# Antibody edits at the surface of a DUF59 protein

The target is a DUF59-containing protein from Bacteroidota.

Target sequence: MTFFKKKYIYIYEIISVLKSIHDPEISVDIYELGFIYDIRISNNFFIKIIMTLTTPNCPVAEILPLKVKNKIFNIKNVQNVEIILTFYPNWTSDMISIVYKKFGF

Starting antibody Fv, numbered sequentially along each chain: VH: QVQLVQSGAEVKKPGASVKVSCKASGYTFNTYVIHWVRQAPGQGLEWMGRIFPAISHIKYAPRLQDRVTMTRDTSTSTVYMELSSLRSEDTAVYYCARLYYLGSNYWGQGTTVTVSS VL: DVVMTQSPLSLPVTLGQPASISCKSSQSLDGYGYGNFLNWFQQRPGQSPRRLIYWASYRDSGVPDRFSGSGSGTDFTLKISRVEAEDVGVYYCMQTLQNPYTFGQGTRLEIK

The two are predicted to dock like this:
Amino acid sequence: MTFFKKKYIYIYEIISVLKSIHDPEISVDIYELGFIYDIRISNNFFIKIIMTLTTPNCPVAEILPLKVKNKIFNIKNVQNVEIILTFYPNWTSDMISIVYKKFGF
Amino acid sequence: QVQLVQSGAEVKKPGASVKVSCKASGYTFNTYVIHWVRQAPGQGLEWMGRIFPAISHIKYAPRLQDRVTMTRDTSTSTVYMELSSLRSEDTAVYYCARLYYLGSNYWGQGTTVTVSS
Amino acid sequence: DVVMTQSPLSLPVTLGQPASISCKSSQSLDGYGYGNFLNWFQQRPGQSPRRLIYWASYRDSGVPDRFSGSGSGTDFTLKISRVEAEDVGVYYCMQTLQNPYTFGQGTRLEIK
């Protein structure tokens, strides 16, 4: 399996995992909410997720990145997962359409 | 300063509808869920549903879902709860509330709805 | 629906003494690693309700530290370490794990 085909499979699997994770207050999955700003996959299958929340000061900020990290790490052949929580830019509802267009899922 | 200001008291006949408004101010309206909770005279609290205004994502209590409609108007930062086919048991104080974790606990003043023949 | 059962329903307390309110749910409120989706509310006479505790043990902003929540699964407790006159009112637990969200019957706290 070529590394281009492997990267496509991982992007699809990562997005499927993200769609299984819901914001505990809003009860909508974090991918549909536009919380995922970027997904980066290295040739070594190190995964970096750039993500946000609707507000910066909440207990979700401690818990949700760990859930994302743990669930993505369970994907076969993943070597490492880093989650970067950022509020620059701050989340707005426009993020929903921007993230969807970026990844197409 | 965060405020939720509700529309005034209503007196309705059985079979009518009521629409209660909840105008939010002092925060970014779209980014917080608004709940609706009612309280019949001398009784406890009943959750009716909630709306996430950014995408108009709504959960209704199943017992009420055939009669309740929740909407929002982002241009006026207002959520609405409409209850149709009113019965005497719908007599209550209706509250809107922003209930978000950590530092987010705001309630409207309540709207009394009286259903009588 | 998840049934929330509070005890006692009436709680007379001497000023300055501790108070404890129990809330039991008909199903586990474990919120998938976030915490237990159990909230505590206070309603003072003639006022709108106010949330005190969310996710079983997190105090809301501006809530005095004499209020504490504990418990997990199906058994939860609200404690007031020293009851003050302004604590008079009705206390409700509420689960937010399953639709519909449901409240307990309420516990009326009174100064005796």

All structures and outcomes here are computed predictions, and none has been checked by experiment.

## The heavy-chain loops around target Glu25 to Ser27

Problem: What does VH Leu99→Tyr, in CDR-H3, do to the starting design?

Solution: The prediction is about level, so the starting design remains the parent, the best so far on which each edit is made. Leucine only grazes target Glu25. The tyrosine design has no reliable pose to show what the ring does.

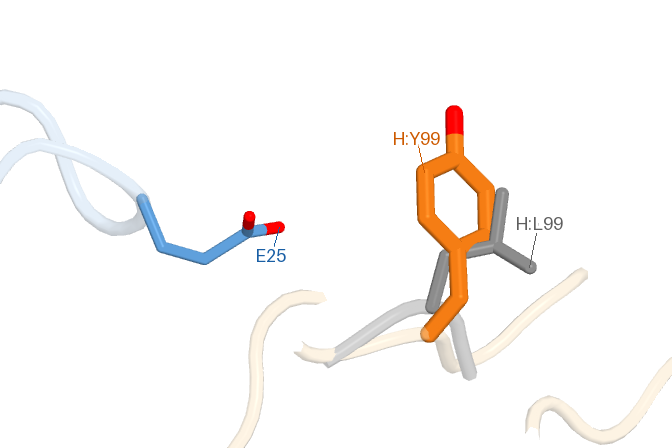
VH Leu99→Tyr beside target Glu25, with the old side chain gray, the new one orange and the target blue. Here and below, any dashes link polar atoms that lie close in one sampled model; a bond that most other predictions lack is treated as absent in the text.

Problem: How does VH Arg50→Thr / VL Tyr101→Leu compare with the parent?

Solution: It comes out behind and is dropped. In the parent, VH Arg50 in CDR-H2 hydrogen-bonds to the backbone of target Ile26, while VL Tyr101 in CDR-L3 brushes target Ser27. Threonine is probably too short to keep that bond, but the new pose is uncertain and neither edit is isolated.

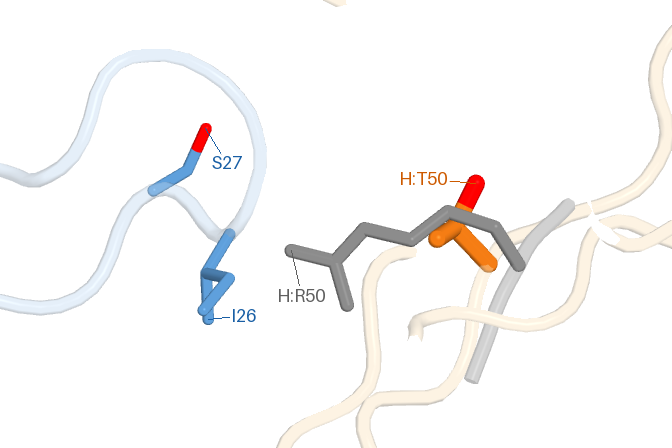
VH Arg50→Thr near target Ile26 and Ser27.

Problem: What follows from VH Tyr100→Ser in CDR-H3?

Solution: This design is far superior by the score and becomes the parent. Tyrosine lay against target Glu25 and hydrogen-bonded to target Thr54, whereas serine just reaches Glu25. VL Tyr58 also loses its packing with target Pro59. Lost contacts do not explain a gain, though the bulky ring may have hindered the loop's fit.

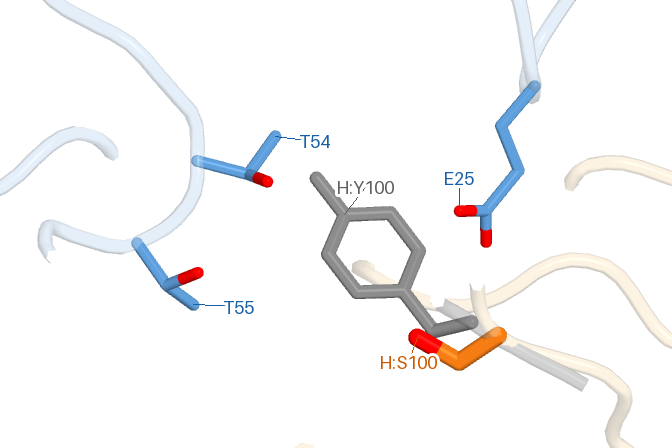
VH Tyr100→Ser with target Glu25, Thr54 and Thr55.

Problem: With VH Ser100 carried forward, how does VH Arg50→Val / VH Lys59→His fare?

Solution: It falls far behind, and the parent stays. The original CDR-H2 residues hydrogen-bond to the target, arginine to the Ile26 backbone and lysine to Ser27. Valine's side chain cannot hydrogen-bond and histidine has less reach than lysine. Either could matter, and the model cannot place this design with confidence.

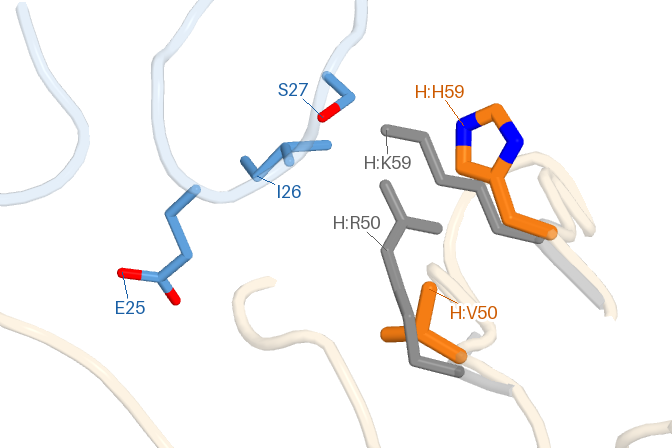
VH Arg50→Val / VH Lys59→His beside target Glu25, Ile26 and Ser27.

## CDR-L1, CDR-H1 and CDR-H2 along the target's loops

Problem: Does VL Phe37→Tyr, in CDR-L1, change the ranking?

Solution: The two designs roughly tie, and phenylalanine stays. Either ring rests on target Pro24, so the added hydroxyl seems tolerated. Nearby, VL Tyr32 gains packing against target His22, while VL Tyr34 loses it against target Val60.

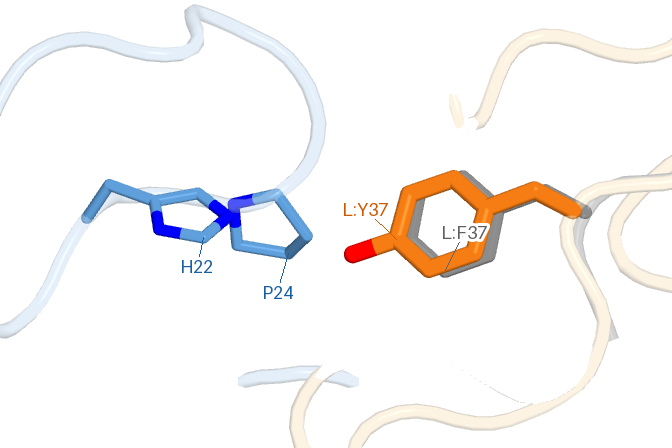
VL Phe37→Tyr with target His22 and Pro24.

Problem: Where does VH His57→Ser, in CDR-H2, place the design?

Solution: It is far inferior by the score and is discarded. Histidine packs against target Val28, which serine scarcely reaches. Covering this hydrophobic side chain appears important, and new packing between VH Ile55 and target Glu32 does not make up the difference.

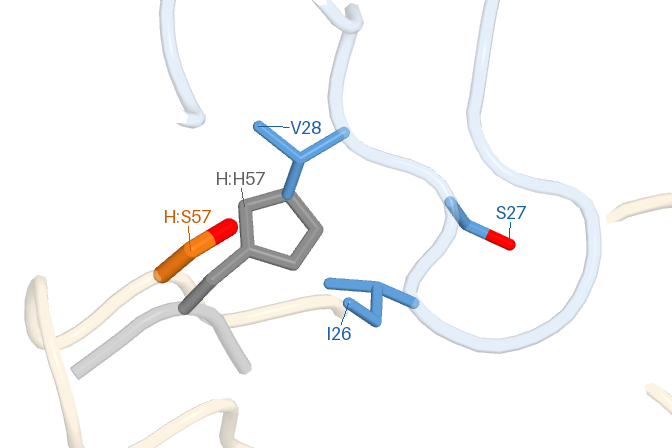
VH His57→Ser near target Ile26, Ser27 and Val28.

Problem: What is the effect of VH Tyr32→Phe / VH Phe52→Arg?

Solution: The prediction puts it far behind, so neither edit is kept. VH Tyr32 in CDR-H1 only skims target Thr55, but VH Phe52 in CDR-H2 sits against target Ile26 and Leu33. A charged arginine plausibly suits that greasy patch poorly, although paired edits and an uncertain pose leave the cause open.

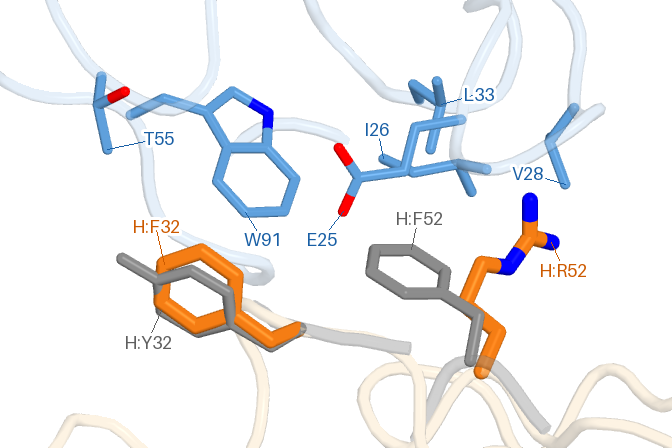
VH Tyr32→Phe / VH Phe52→Arg laid onto the parent's pose, with target residues including Ile26, Leu33, Thr55 and Trp91.

Problem: How does VH Ala54→Ser, also in CDR-H2, turn out?

Solution: It ranks far below the parent, which is retained. Alanine makes only glancing contact with target Ser93, and the serine design yields no dependable pose. The contacts do not explain so large a drop.

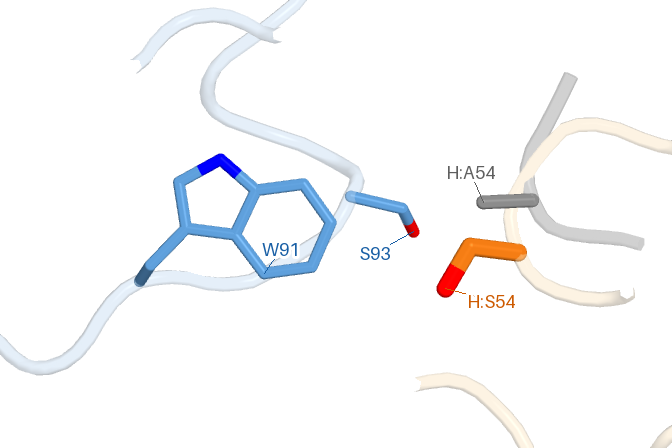
VH Ala54→Ser beside target Trp91 and Ser93.

## CDR-H3 and the surrounding aromatic residues

Problem: What happens with VH Ser100→Tyr / VL Phe37→Leu?

Solution: The design is far inferior by the score and is set aside. In the parent, VH Ser100 lightly touches target Glu25 and VL Phe37 rests on target Pro24; the new arrangement is unresolved. Tyrosine at VH 100 has already ranked far below serine as a lone difference, so it could account for the drop. Leucine's share is unknown.

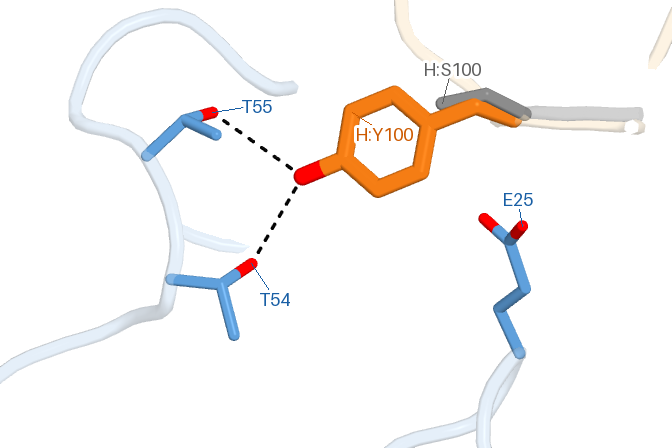
VH Ser100→Tyr with target Glu25, Thr54 and Thr55.

Problem: How does VH Leu102→Asp, in CDR-H3, compare?

Solution: It comes out ahead and is the new parent. Leucine packed against target Cys58, while aspartate lightly meets target Thr55, Asn57 and Cys58. A short polar group may suit this largely polar loop. Packing also shifts elsewhere: VL Trp55 gains target Ile63 and VL Tyr58 regains target Pro59, while VH Tyr101 loses that proline and VL Tyr34 loses target Val60.

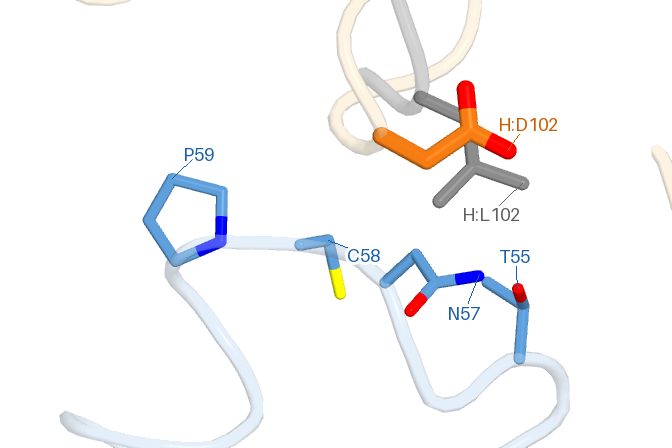
VH Leu102→Asp near target Thr55, Asn57, Cys58 and Pro59.

Problem: With VH Ser100 and Asp102 in place, what does VH Phe52→Ser do?

Solution: It lands far behind, so phenylalanine stays. In this parent the ring packs against target Ile26 and Trp91, which a small polar serine is unlikely to cover. No trustworthy pose emerges, but a need for hydrophobic bulk would fit both this result and the earlier design with arginine here.

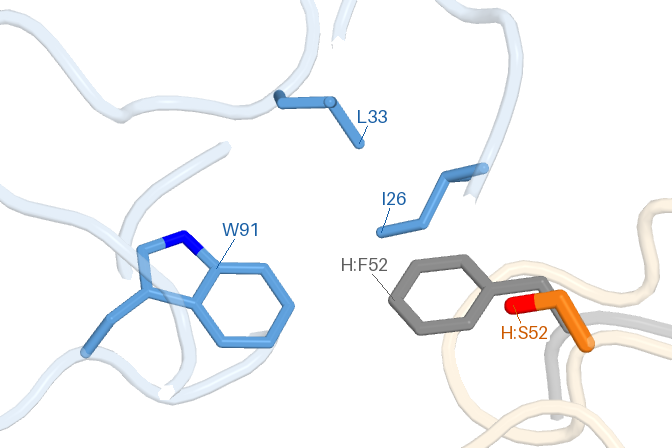
VH Phe52→Ser with target Ile26, Leu33 and Trp91.

Problem: Where does VL Tyr101→Asn, in CDR-L3, rank?

Solution: It is about even with the parent and is not adopted. Tyrosine grazes target Ser27, and asparagine makes no lasting contact. Hydrogen bonds from VH Lys59 to target Ser27 and from VH Ser100 to target Glu25 also disappear, suggesting that neither is essential.

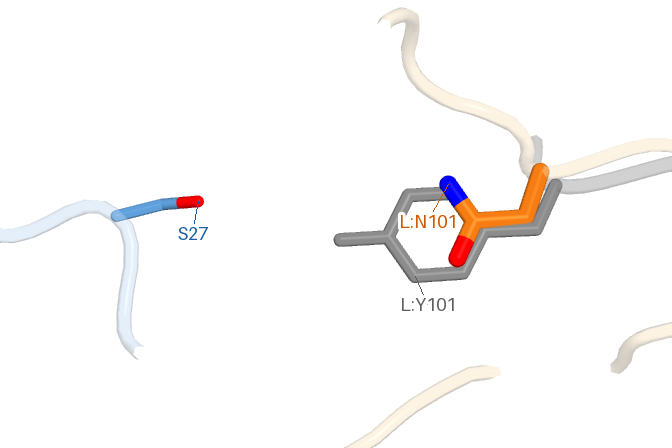
VL Tyr101→Asn beside target Ser27.

## The edge near target Trp91 to Ile96

Problem: What comes of VH Thr31→Asp / VL Leu29→Val?

Solution: The score hardly moves, and the parent stands. In CDR-H1, aspartate keeps threonine's packing against target Trp91 and adds hydrogen bonds to the backbone and side chain of target Ser93. VH Ile55 also gains packing with target Ile96. Neither residue at VL 29 steadily contacts the target. The new bonds may only repay the cost of taking water away from aspartate.

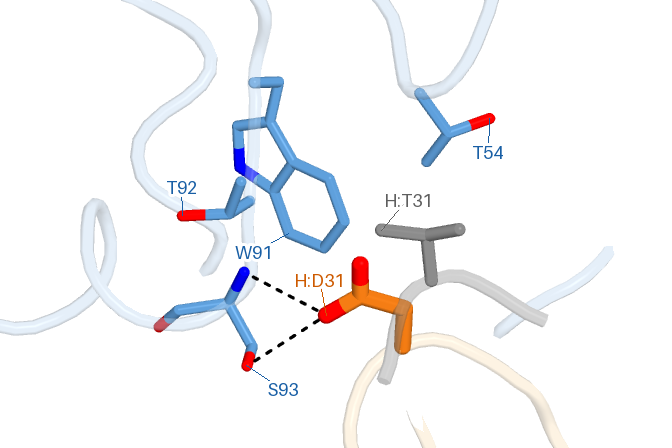
VH Thr31→Asp with target Thr54, Trp91, Thr92 and Ser93.

Problem: Does VH Ile55→Leu, in CDR-H2, make a difference?

Solution: The prediction is essentially unchanged, so isoleucine remains. It brushes target Val28, Leu33 and Ile96, while leucine packs more fully against Val28 and Ile96. Either hydrophobic shape appears adequate.

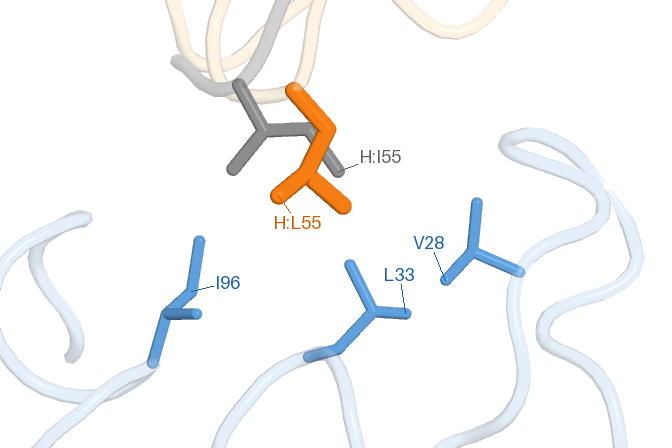
VH Ile55→Leu among target Val28, Leu33 and Ile96.

## The target helix from Pro59 to Lys67

Problem: How does VL Trp55→Leu, in CDR-L2, fare?

Solution: It finishes about level and is not carried forward. Tryptophan spans target Pro24, Pro59, Val60 and Ile63, whereas leucine retains only Pro59. The large ring's extra coverage seems dispensable.

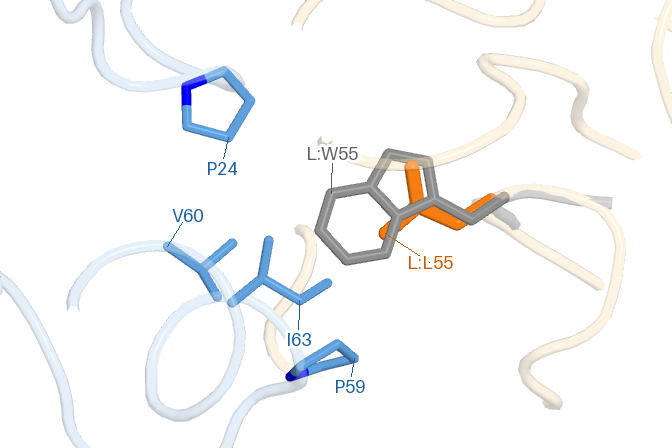
VL Trp55→Leu with target Pro24, Pro59, Val60 and Ile63.

Problem: What results from VH Asp102→Glu / VL Tyr34→Trp?

Solution: The design is comparable by the score, leaving the parent in place. The longer glutamate packs against and hydrogen-bonds to target Thr55, which aspartate only skimmed. In CDR-L1, tryptophan keeps tyrosine's packing with target Pro24, Ile63, Leu64 and Lys67 and adds Val60, but gives up the hydrogen bond to the target His22 backbone. VH Ser100 also loses its bond to target Glu25. Gains and losses may cancel.

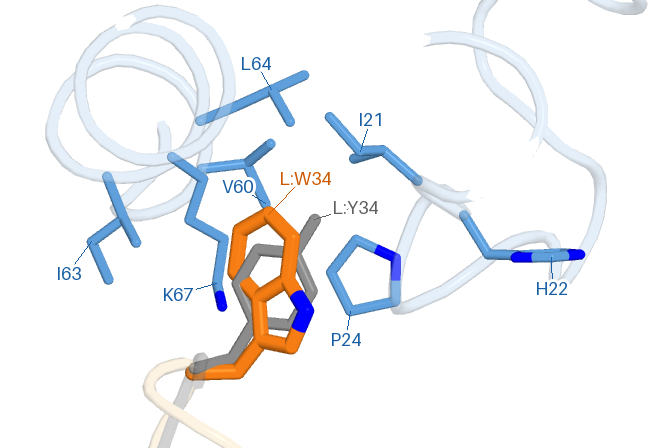
VL Tyr34→Trp with target residues including His22, Pro24, Val60, Ile63, Leu64 and Lys67.

Problem: How does VL Tyr32→Asp / VL Trp55→Phe compare?

Solution: It comes out ahead in the prediction, and both edits are kept. Aspartate in CDR-L1 preserves the backbone hydrogen bond to target Lys67 and adds a salt bridge with that lysine. Phenylalanine still covers target Pro59 and Val60 but no longer packs against Pro24 or Ile63. The charge pairing is a plausible source of the gain, though neither edit was tried alone.

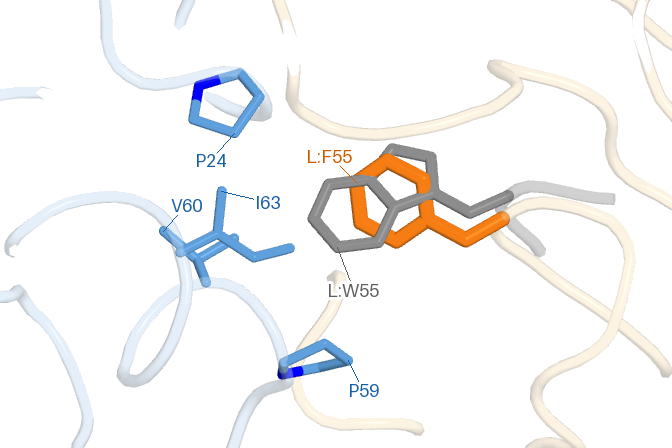
VL Trp55→Phe with target Pro24, Pro59, Val60 and Ile63.

## The interface as a whole

The best design overall carries VH Tyr100→Ser / VH Leu102→Asp / VL Tyr32→Asp / VL Trp55→Phe. It is far superior to the start by the score, and its interface is predicted with moderate confidence.

Final sequence: VH: QVQLVQSGAEVKKPGASVKVSCKASGYTFNTYVIHWVRQAPGQGLEWMGRIFPAISHIKYAPRLQDRVTMTRDTSTSTVYMELSSLRSEDTAVYYCARLSYDGSNYWGQGTTVTVSS VL: DVVMTQSPLSLPVTLGQPASISCKSSQSLDGDGYGNFLNWFQQRPGQSPRRLIYFASYRDSGVPDRFSGSGSGTDFTLKISRVEAEDVGVYYCMQTLQNPYTFGQGTRLEIK

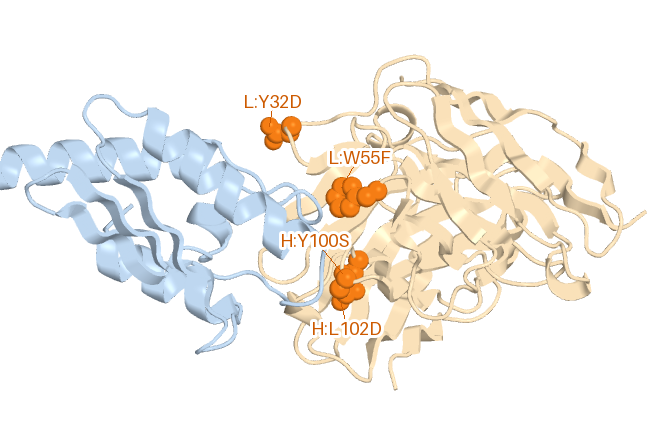
The final complex, with the target pale blue, the binder pale orange and the side chains that differ from the start as orange spheres.

Along target Ile26 to Val28, the predictions favor an intact CDR-H2: a hydrophobic ring at VH Phe52, VH His57 covering Val28, and probably VH Arg50 reaching the Ile26 backbone, although that arginine was only changed in paired edits. In CDR-H3 they favor a small serine at VH 100 and an acidic residue at VH 102, flanking VH Tyr101 as it lies on target Pro24 and Glu25.

On the light chain, the favored arrangement has aromatic rings at VL 34 and 37 around target Pro24, a hydrophobic residue of flexible size at VL 55 against target Pro59, and probably aspartate at VL 32 opposite target Lys67. The predictions argue against tyrosine at VH 100 and serine at VH 52, 54 or 57. They also caution against choosing an edit for added contacts alone, since several such designs merely tie with their parent.